# Side-chain swaps in an antibody Fv against a MIP18 family-like protein

The target was a MIP18 family-like domain-containing protein from the FCB group.

Target sequence (possibly a single domain): MPTAPPVTEEAPATESPAAETSDESLTYVESSGPSADQPPVDKEDLKNRVTDMMRTIFDPEIPVNIYDIGLIYKIEPDDDGIVDLTMTLTTPNCPAAGILPGEVENKAKSVDGVREVRFELTFDPPWNPDMMSEGAKLELGMM

Starting Fv, with VH and VL each numbered sequentially: VH: EVKLEESGGGLVQPGGSMKLSCAASGFIFKYFNMDWVRQSPEKGLEWVAEIKTKPKNYAIHYAESVKGRFTVSRDDSKSSVYLQMNSLRAEDTGIYYCSGYVLAYWGQGTLVTVSA VL: QVVLTQSPGIMSASPGEKVTITCSASSSVRSVYWFQQKPGTSPKLWIYSTSNLISGVPARFRGSGSGTSYSLTISRMEAEDAATYYCQQEKDGITTFGGGTKLEIK

Predicted structure:
């Protein structure tokens, strides 16, 4: 596997102007635990990106994405990129029980910046049609 | 199609032990809490135990009537839930059902008879 | 733990009659679930979260209630509705069922 980053030390050519390389106090703060020094997660941005991913997932019976149907109850990232994600199904014995929970968890995990998903399937509160977005209601002819 | 199939019931003497199994299919088992519920003519439906999912640390609750004698467990890799029953009593006689997802899914049950 | 008391224990109804089965809780609960069971079969979830019908349950069924008082109503009895009905609740991880109501057709 190519771990190529060091290859681009170019240049320089050169060397460095020492001055800069000299500022490694900040940099190698760096060195042993660079991941520990990563900036805090922008939680609102991460929440929005996970939300957008949920909009790509469709219920097998309802031709609207599951977020607009109202099946996602909670998307709550923390500062470490761990996301609490809670969803429901339209009824307790919904046919989607064999498909949707796995798809939701896997796609949420695939979003850049998500380190872990704490996934929960719940029926409390039970889903009802008033939880659908206005656009979803219009698309299904319910308005 | 969701399917829950219990097995392991039969005749046992008071004070004896028995282990029930339930194999599940048709849903993604690891996401669902699972329950054991029993039924007898005298008591009707009686909840026995619930085991939660891995994110809830497989937390378990028991009915007071079985606490200390029964142990529920699950194996997500086998889509199965189990009930180990010890120190059985005549009042434990009944049909034992495996159930899941807010009691929406039920098996057909397995008969346990505790008789001297 | 919460005790659910169903009333009546047994009743008969003629086709077309209104049927009401009650479920009283010993302390307040958030909601009640109802199950239908016919002889030789497993219980079926019939009404969830007090008032929501499971898909396929006839519209003549209705669940209602709050606090400690809940009911299942059939607006017009049909022969196929003859069954035993159980209420159920969960509180603090402990589930309890009512004693059941056997509903017979006259």
């Amino acid at each position: 596997m190519p771990t190529a980053p060091p290859v681009t030390e170019e240049a320089p050519a050169t060397e460095s102007p020492a001055a800069e390389t000299s500022d490694e106090s900040l940099t190698y703060v760096e060195s042993s635990g660079p991941s520990a020094d990563q900036p805090p997660v922008d939680k609102e941005d991460l929440k929005n990106r996970v939300t957008d991913m949920m909009r790509t997932i469709f219920d097998p019976e309802i031709p609207v994405n599951i977020y607009d149907i109202g099946l996602i109850y909670k998307i709550e990232p923390d500062d470490d990129g761990i996301v609490d994600l809670t969803m429901t199904l339209t009824t307790p014995n919904c046919p989607a029980a064999g498909i949707l929970p796995g798809e939701v968890e896997n796609k949420a995990k695939s979003v850049d910046g998500v380190r872990e998903v704490r996934f929960e399937l719940t029926f409390d509160p039970p889903w009802n049609p008033d939880m659908m977005s206005e656009g979803a209601k219009l698309e299904l002819g319910m308005m | 199609e969701v399917k829950l199939e219990e097995s392991g019931g039969g005749l046992v003497q008071p004070g004896g032990s028995m282990k029930l199994s339930c194999a599940a299919s048709g849903f993604i088992f690891k996401y669902f809490n699972m329950d054991w519920v029993r039924q007898s003519p005298e008591k009707g439906l009686e909840w026995v135990a619930e085991i939660k999912t891995k994110p809830k640390n497989y937390a378990i609750h028991y009915a007071e009537s079985v606490k200390g004698r029964f142990t529920v467990s699950r194996d997500d890799s086998k889509s199965s839930v189990y009930l180990q029953m010890n120190s059985l009593r005549a009042e434990d006689t009944g049909i034992y059902y495996c159930s899941g997802y807010v009691l929406a899914y039920w098996g057909q049950g397995t008969l346990v008879t505790v008789s001297a | 733990q919460v005790v659910l008391t169903q009333s009546p224990g047994i009743m008969s109804a003629s086709p077309g009659e209104k049927v009401t089965i009650t479920c009283s809780a010993s302390s307040s609960v958030r909601s009640v679930y109802w199950f239908q069971q016919k002889p030789g079969t497993s219980p079926k979830l019939w009404i969830y979260s007090t008032s929501n019908l499971i898909s396929g349950v006839p519209a003549r069924f209705r669940g209602s209630g709050s606090g400690t008082s809940y009911s299942l109503t059939i607006s017009r009895m049909e022969a196929e509705d003859a069954a035993t009905y159980y209420c159920q609740q969960e509180k603090d991880g402990i589930t309890t069922f009512g004693g059941g109501t056997k509903l017979e057709i006259k």

All structures and binding outcomes described here were computed, and none was measured.

## 1. VH F27I/F32W

Both swaps fell in CDR-H1, where F27 had grazed target A97 and G98 and F32 had packed against target A97 and L121. After F27I/F32W, the binder was predicted to hold the target more loosely than its parent, the starting design, which was kept.

The variant could not be placed reliably on the target. Tryptophan may have been too bulky for the space between A97 and L121, but the branched isoleucine could also have disturbed the loop.

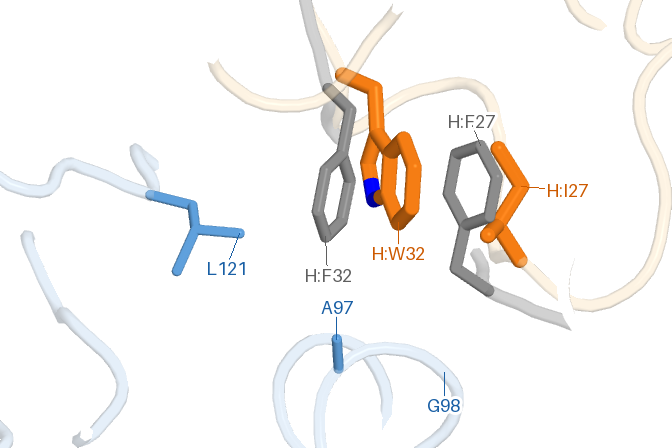
VH F27I/F32W beside target A97, G98 and L121, with old side chains in gray, new ones in orange and target residues in blue. Dashes in these pictures mark polar contacts in a single prediction; the text goes by what most predictions agree on, which may be fewer bonds.

## 2. VH F29L and VL R30D

VH F29, in CDR-H1, had made no lasting contact with the target, while VL R30, in CDR-L1, had formed a salt bridge with target D124. The prediction marked this variant as probably a better binder, and it became the parent.

Neither new residue touched the target consistently. The pose shifted, bringing VH V102 against target P92 and loosening VH I28 from target G98. These contacts did not readily explain the gain, though the D124 salt bridge was evidently dispensable.

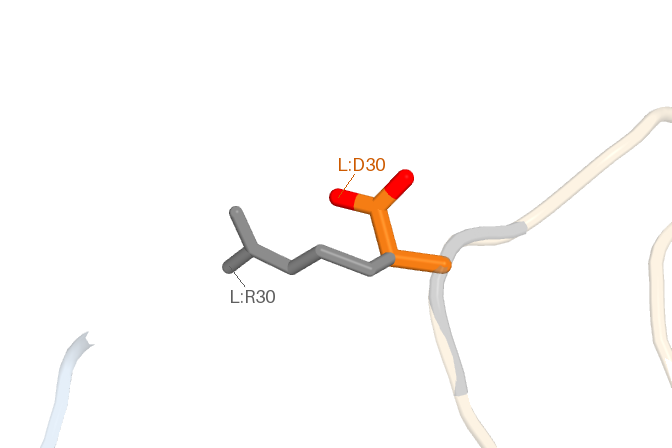
VL R30D, with the old binder overlaid on the new pose and no target residue near enough to draw.

## 3. VH Y101H/Y105R

In CDR-H3, Y101 had rested on target L89 and P92, and Y105 had brushed target P92, N93, C94 and A97. With Y101H/Y105R introduced, the predicted affinity fell, and the parent stayed.

In a shifted pose, R105 packed on target N93 and hydrogen-bonded to its backbone, but H101 only skimmed target P92 and A97. Histidine is smaller and more polar than tyrosine, so the new bond may not have repaid the lost hydrophobic packing.

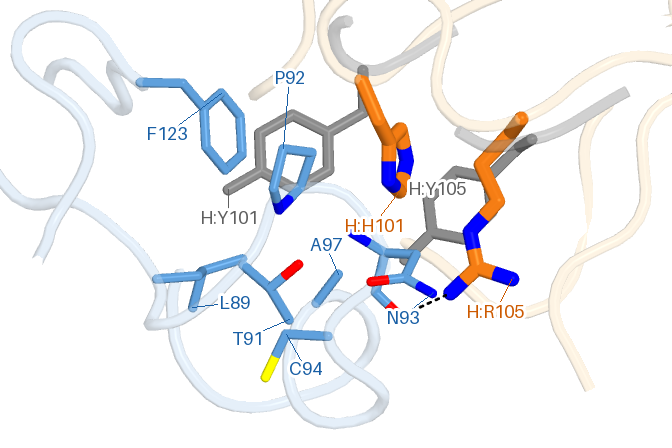
VH Y101H/Y105R among target L89, P92, N93, C94 and A97.

## 4. VH Y31I/Y105N

Y31, in CDR-H1, had lain against P101, G102 and E105 of a target helix and F119 of a target strand, with a hydrogen bond to E105. Y105 had touched the target's P92–A97 loop only lightly. The variant's predicted affinity sank far below the parent's, and both swaps were dropped.

No trustworthy pose emerged. Isoleucine has neither tyrosine's flat ring nor its hydroxyl, making Y31I a plausible cause, although Y105N removed a ring too.

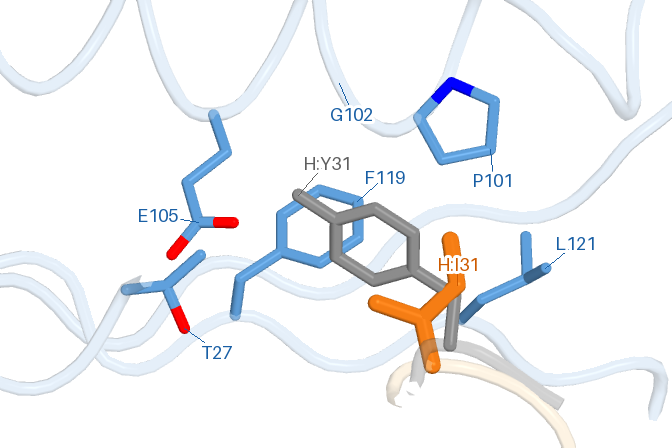
VH Y31I overlaid on the parent's pose, near target P101, G102, E105 and F119.

## 5. VH I28T/Y31N

I28, in CDR-H1, had just reached target G98 and G102, while Y31 had spanned the target's helix and strand. After I28T/Y31N, the modelled grip was much looser than the parent's, so the parent remained.

T28 still grazed target G98, but N31 retained only target F119. As the pose moved, VH P55 met target R118, while VH V102 and A104 came off target P92. Asparagine was probably too short and polar to cover the helix, though I28T may have contributed.

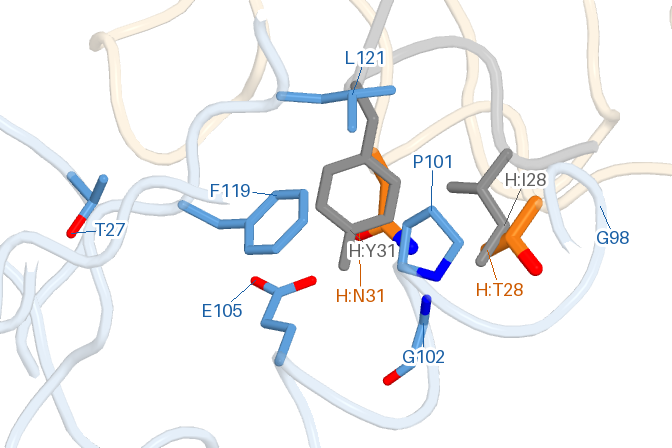
VH I28T/Y31N with target G98, P101, G102, E105 and F119.

## 6. VH Y31L/Y101F

These swaps replaced the tyrosine hydrogen-bonded to target E105 and the one packed on target L89 and P92. The computed verdict was a probably neutral change, and the parent was retained.

L31 packed on target P101, E105 and F119 without the hydrogen bond, and F101 settled on target A97. The altered pose also brought VH F32 onto target P101 and VH P55 onto target R118. Leucine seemed to preserve much of the hydrophobic cover, but a loss at one position could have masked a gain at the other.

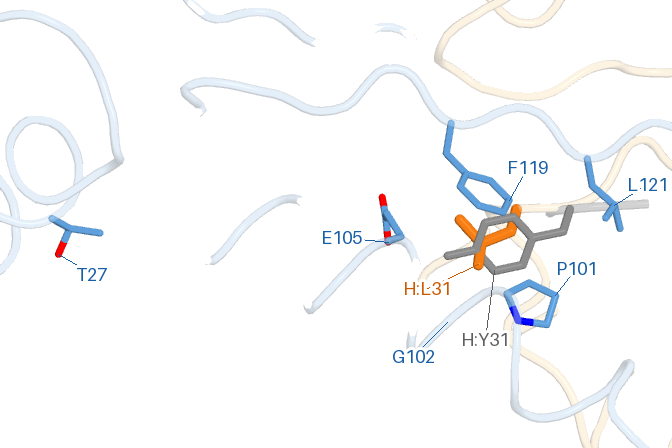
VH Y31L beside target P101, E105 and F119.

## 7. VH Y31L and VL S49R

The same leucine swap at the target helix was paired with a change in CDR-L2, where VL S49 had sat against target P126. With these swaps introduced, the predicted affinity dropped steeply, and neither was kept.

The model found no dependable pose. Since Y31L had been tolerated in variant 6, the long, charged arginine may have crowded P126. Alternatively, Y31L may have needed Y101F to offset its cost.

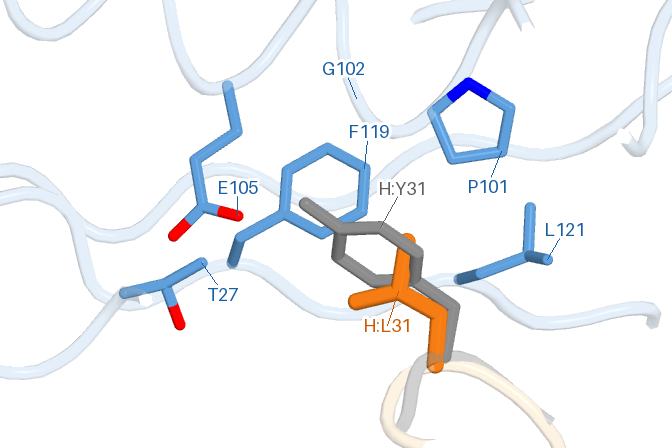
VH Y31L overlaid on the parent's pose, near target P101, G102, E105 and F119.

## 8. VH P55V/Y101F

P55, in CDR-H2, had made only glancing contact with target F119, and Y101 had packed on target L89 and P92. The variant's predicted affinity rose above the parent's, and both swaps were carried forward.

The pose adjusted, with V55 lying against target R118 and E120 and F101 against target P92, L121 and F123. Valine can pack on the carbon stems of charged side chains, and a ring without a hydroxyl is easier to bury among nonpolar residues. Either or both could have helped.

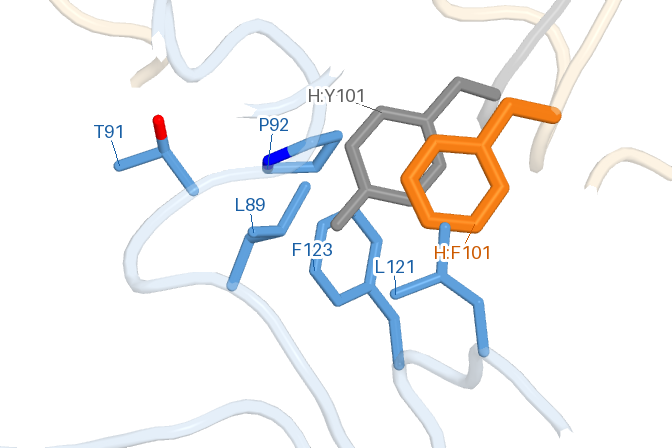
VH Y101F among target L89, P92, L121 and F123.

## 9. VH Y31N/A104I

Y31 had kept its contacts with target P101, G102, E105 and F119, and A104, in CDR-H3, had sat against target P92. After Y31N/A104I, the binder was expected to hold on far more weakly than the parent, which stayed in place.

The pose was too uncertain to read. As in variant 5, asparagine probably left the helix poorly covered, and isoleucine may also have overfilled the space beside P92.

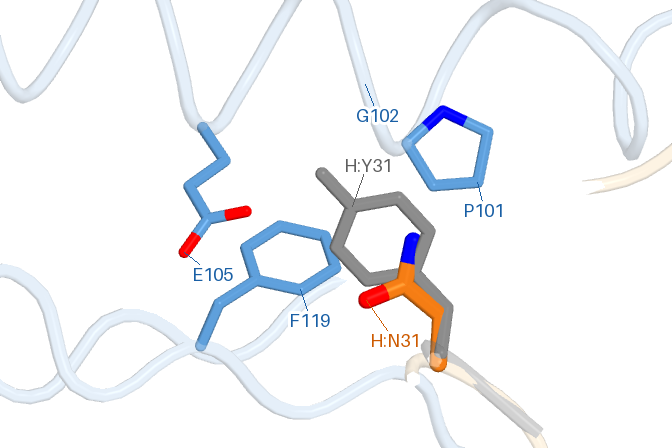
VH Y31N overlaid on the parent's pose, with target P101, G102, E105 and F119.

## 10. VH F27L/N33K

Within CDR-H1, F27 had brushed target A97 and G98, and N33 had lacked any stable target contact. The prediction pointed to a probably better binder, which became the new parent.

L27 barely reached target G98, and K33 made no consistent contact. The additions came in CDR-H3, where F101 packed on target T122, A104 packed on target N93, and Y105 hydrogen-bonded to the backbone of target C94. The benefit was therefore probably indirect, perhaps through better seating of the loops, and could not be assigned to either swap.

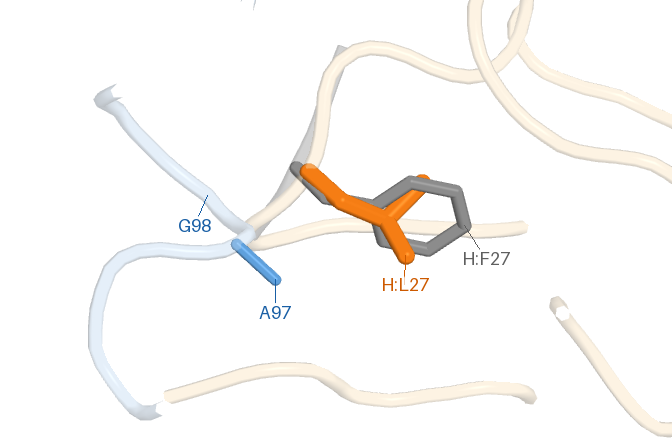
VH F27L beside target A97 and G98.

## 11. VH Y31R/Y105F

Y31 had covered target P101, G102, E105, F119 and L121, hydrogen-bonding to E105. Y105 had packed on target N93 and bonded to the C94 backbone. With Y31R/Y105F introduced, the computed affinity fell sharply, and the parent was kept.

R31 formed a salt bridge with target E105 and still packed on P101 and F119, but lost G102 and L121. F105 lay on target N93 and A97 without the backbone bond, and VL I54 picked up target P92. The salt bridge apparently could not make up for narrower packing and the lost hydrogen bonds.

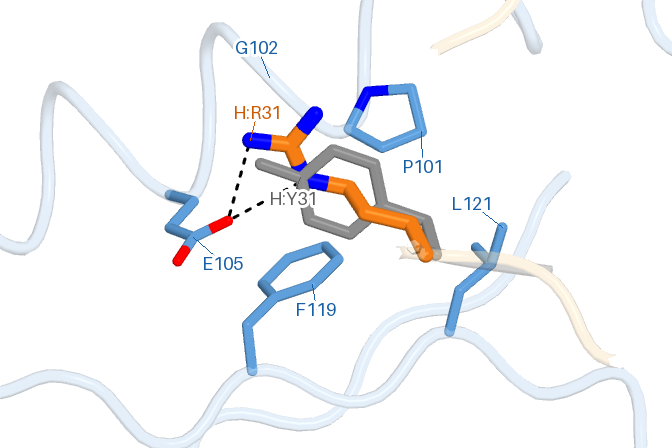
VH Y31R among target P101, G102, E105, F119 and L121.

## 12. VH G26L/F101V

G26, in CDR-H1, had skimmed target G98, while F101 had nestled among target L89, P92, L121, T122 and F123. The variant's predicted affinity dropped well below the parent's, and it was set aside.

L26 still only skimmed G98, and V101 kept just P92 and F123. VH V55 and K56 lost their packing on target E120, VH A104 left target N93, and VH K30 came near the like-charged target K109. In exchange, VH Y105 bonded to the target N93 backbone and VL N52 met target P126. Valine was probably too small for the hydrophobic patch, although replacing a flexible glycine could also have strained CDR-H1.

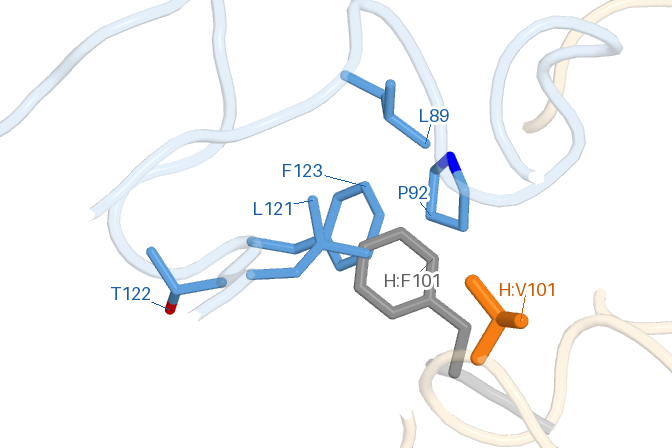
VH F101V with target L89, P92, L121, T122 and F123.

## 13. VH K30N/V55M

K30, in CDR-H1, had formed a salt bridge with target E105, and V55 had packed on target R118 and E120. After K30N/V55M, the predicted hold was looser than the parent's, and neither swap was adopted.

N30 made no steady contact, and M55 touched only R118. VH K56 also lost its packing on target E120, while VL I54 gained target P92. Weaker engagement of the two glutamates was the likeliest cost.

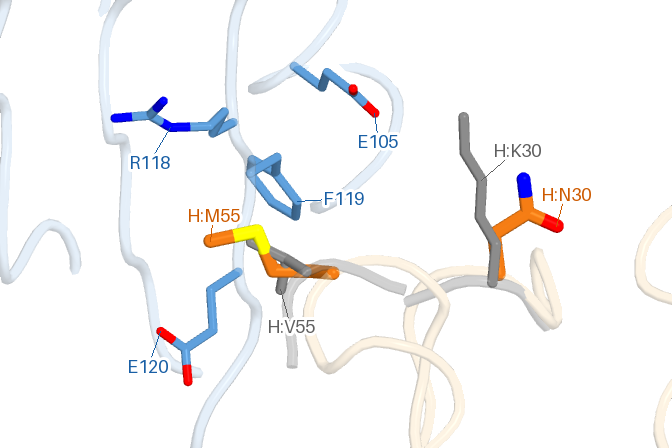
VH K30N/V55M near target E105, R118 and E120.

## 14. VH V55Q and VL S49V

VH V55 had rested on target R118 and E120, and VL S49 on target P126. The model rated this variant as probably a worse binder, and the parent stood.

Q55 kept both partners and added target F119, while V49 stayed on P126, so the contacts did not explain the decline. Burying a polar amide, or losing serine's small size and hydroxyl, may have carried a cost.

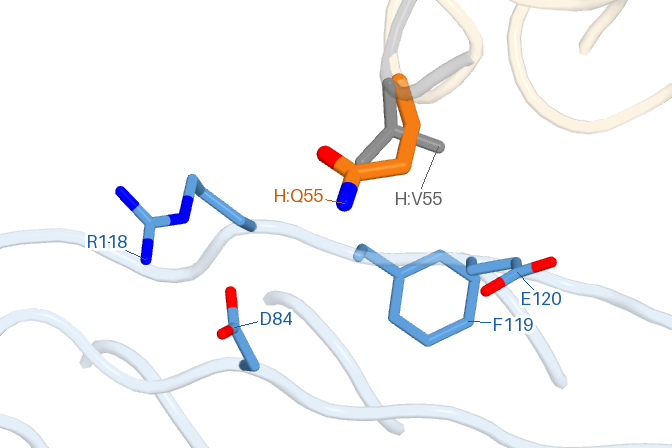
VH V55Q beside target R118, F119 and E120.

## What this target wants from a binder

The best design was variant 10, carrying VH F27L/F29L/N33K/P55V/Y101F and VL R30D. It was predicted to bind far better than the starting design, with a confidently modelled interface.

Final sequences: VH: EVKLEESGGGLVQPGGSMKLSCAASGLILKYFKMDWVRQSPEKGLEWVAEIKTKVKNYAIHYAESVKGRFTVSRDDSKSSVYLQMNSLRAEDTGIYYCSGFVLAYWGQGTLVTVSA VL: QVVLTQSPGIMSASPGEKVTITCSASSSVDSVYWFQQKPGTSPKLWIYSTSNLISGVPARFRGSGSGTSYSLTISRMEAEDAATYYCQQEKDGITTFGGGTKLEIK

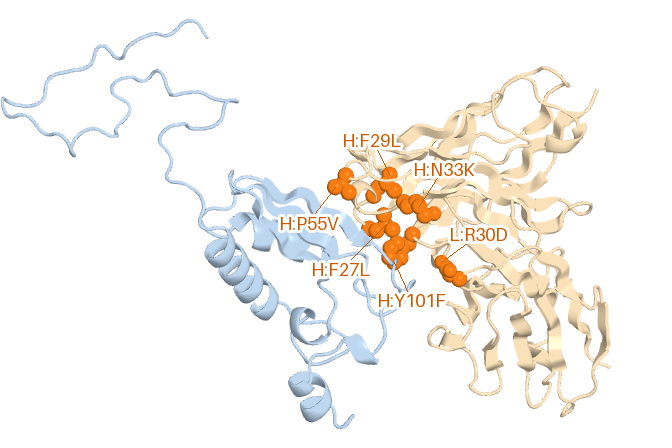
The final complex, with the target in pale blue, the binder in pale orange and the side chains changed from the start as orange spheres.

The predictions favored aromatic side chains at the core of the interface. Tyrosine at VH 31 joined the target's P101–E105 helix to F119 and L121, while phenylalanine at VH 101 covered target L89, P92 and L121–F123. VH F32 packed on target A97 and L121, and VH Y105 bonded to the target C94 backbone. Compact VH V102 and A104, with VL L45 and Y48, surrounded target P92.

At the edges, the predictions favored lysines at VH 30 and 56 for target E105 and E120, valine at VH 55 against the target strand, and serine at VL 49 beside target P126. A salt bridge to target D124 was unnecessary.

Because every swap came with a partner, the warnings are inferences. The predictions argued against replacing VH Y31 or Y105, putting histidine or valine at VH 101, and enlarging VH 32, 55 or 104 or VL 49. An added hydrogen bond or salt bridge did not rescue variants that gave up broad aromatic packing.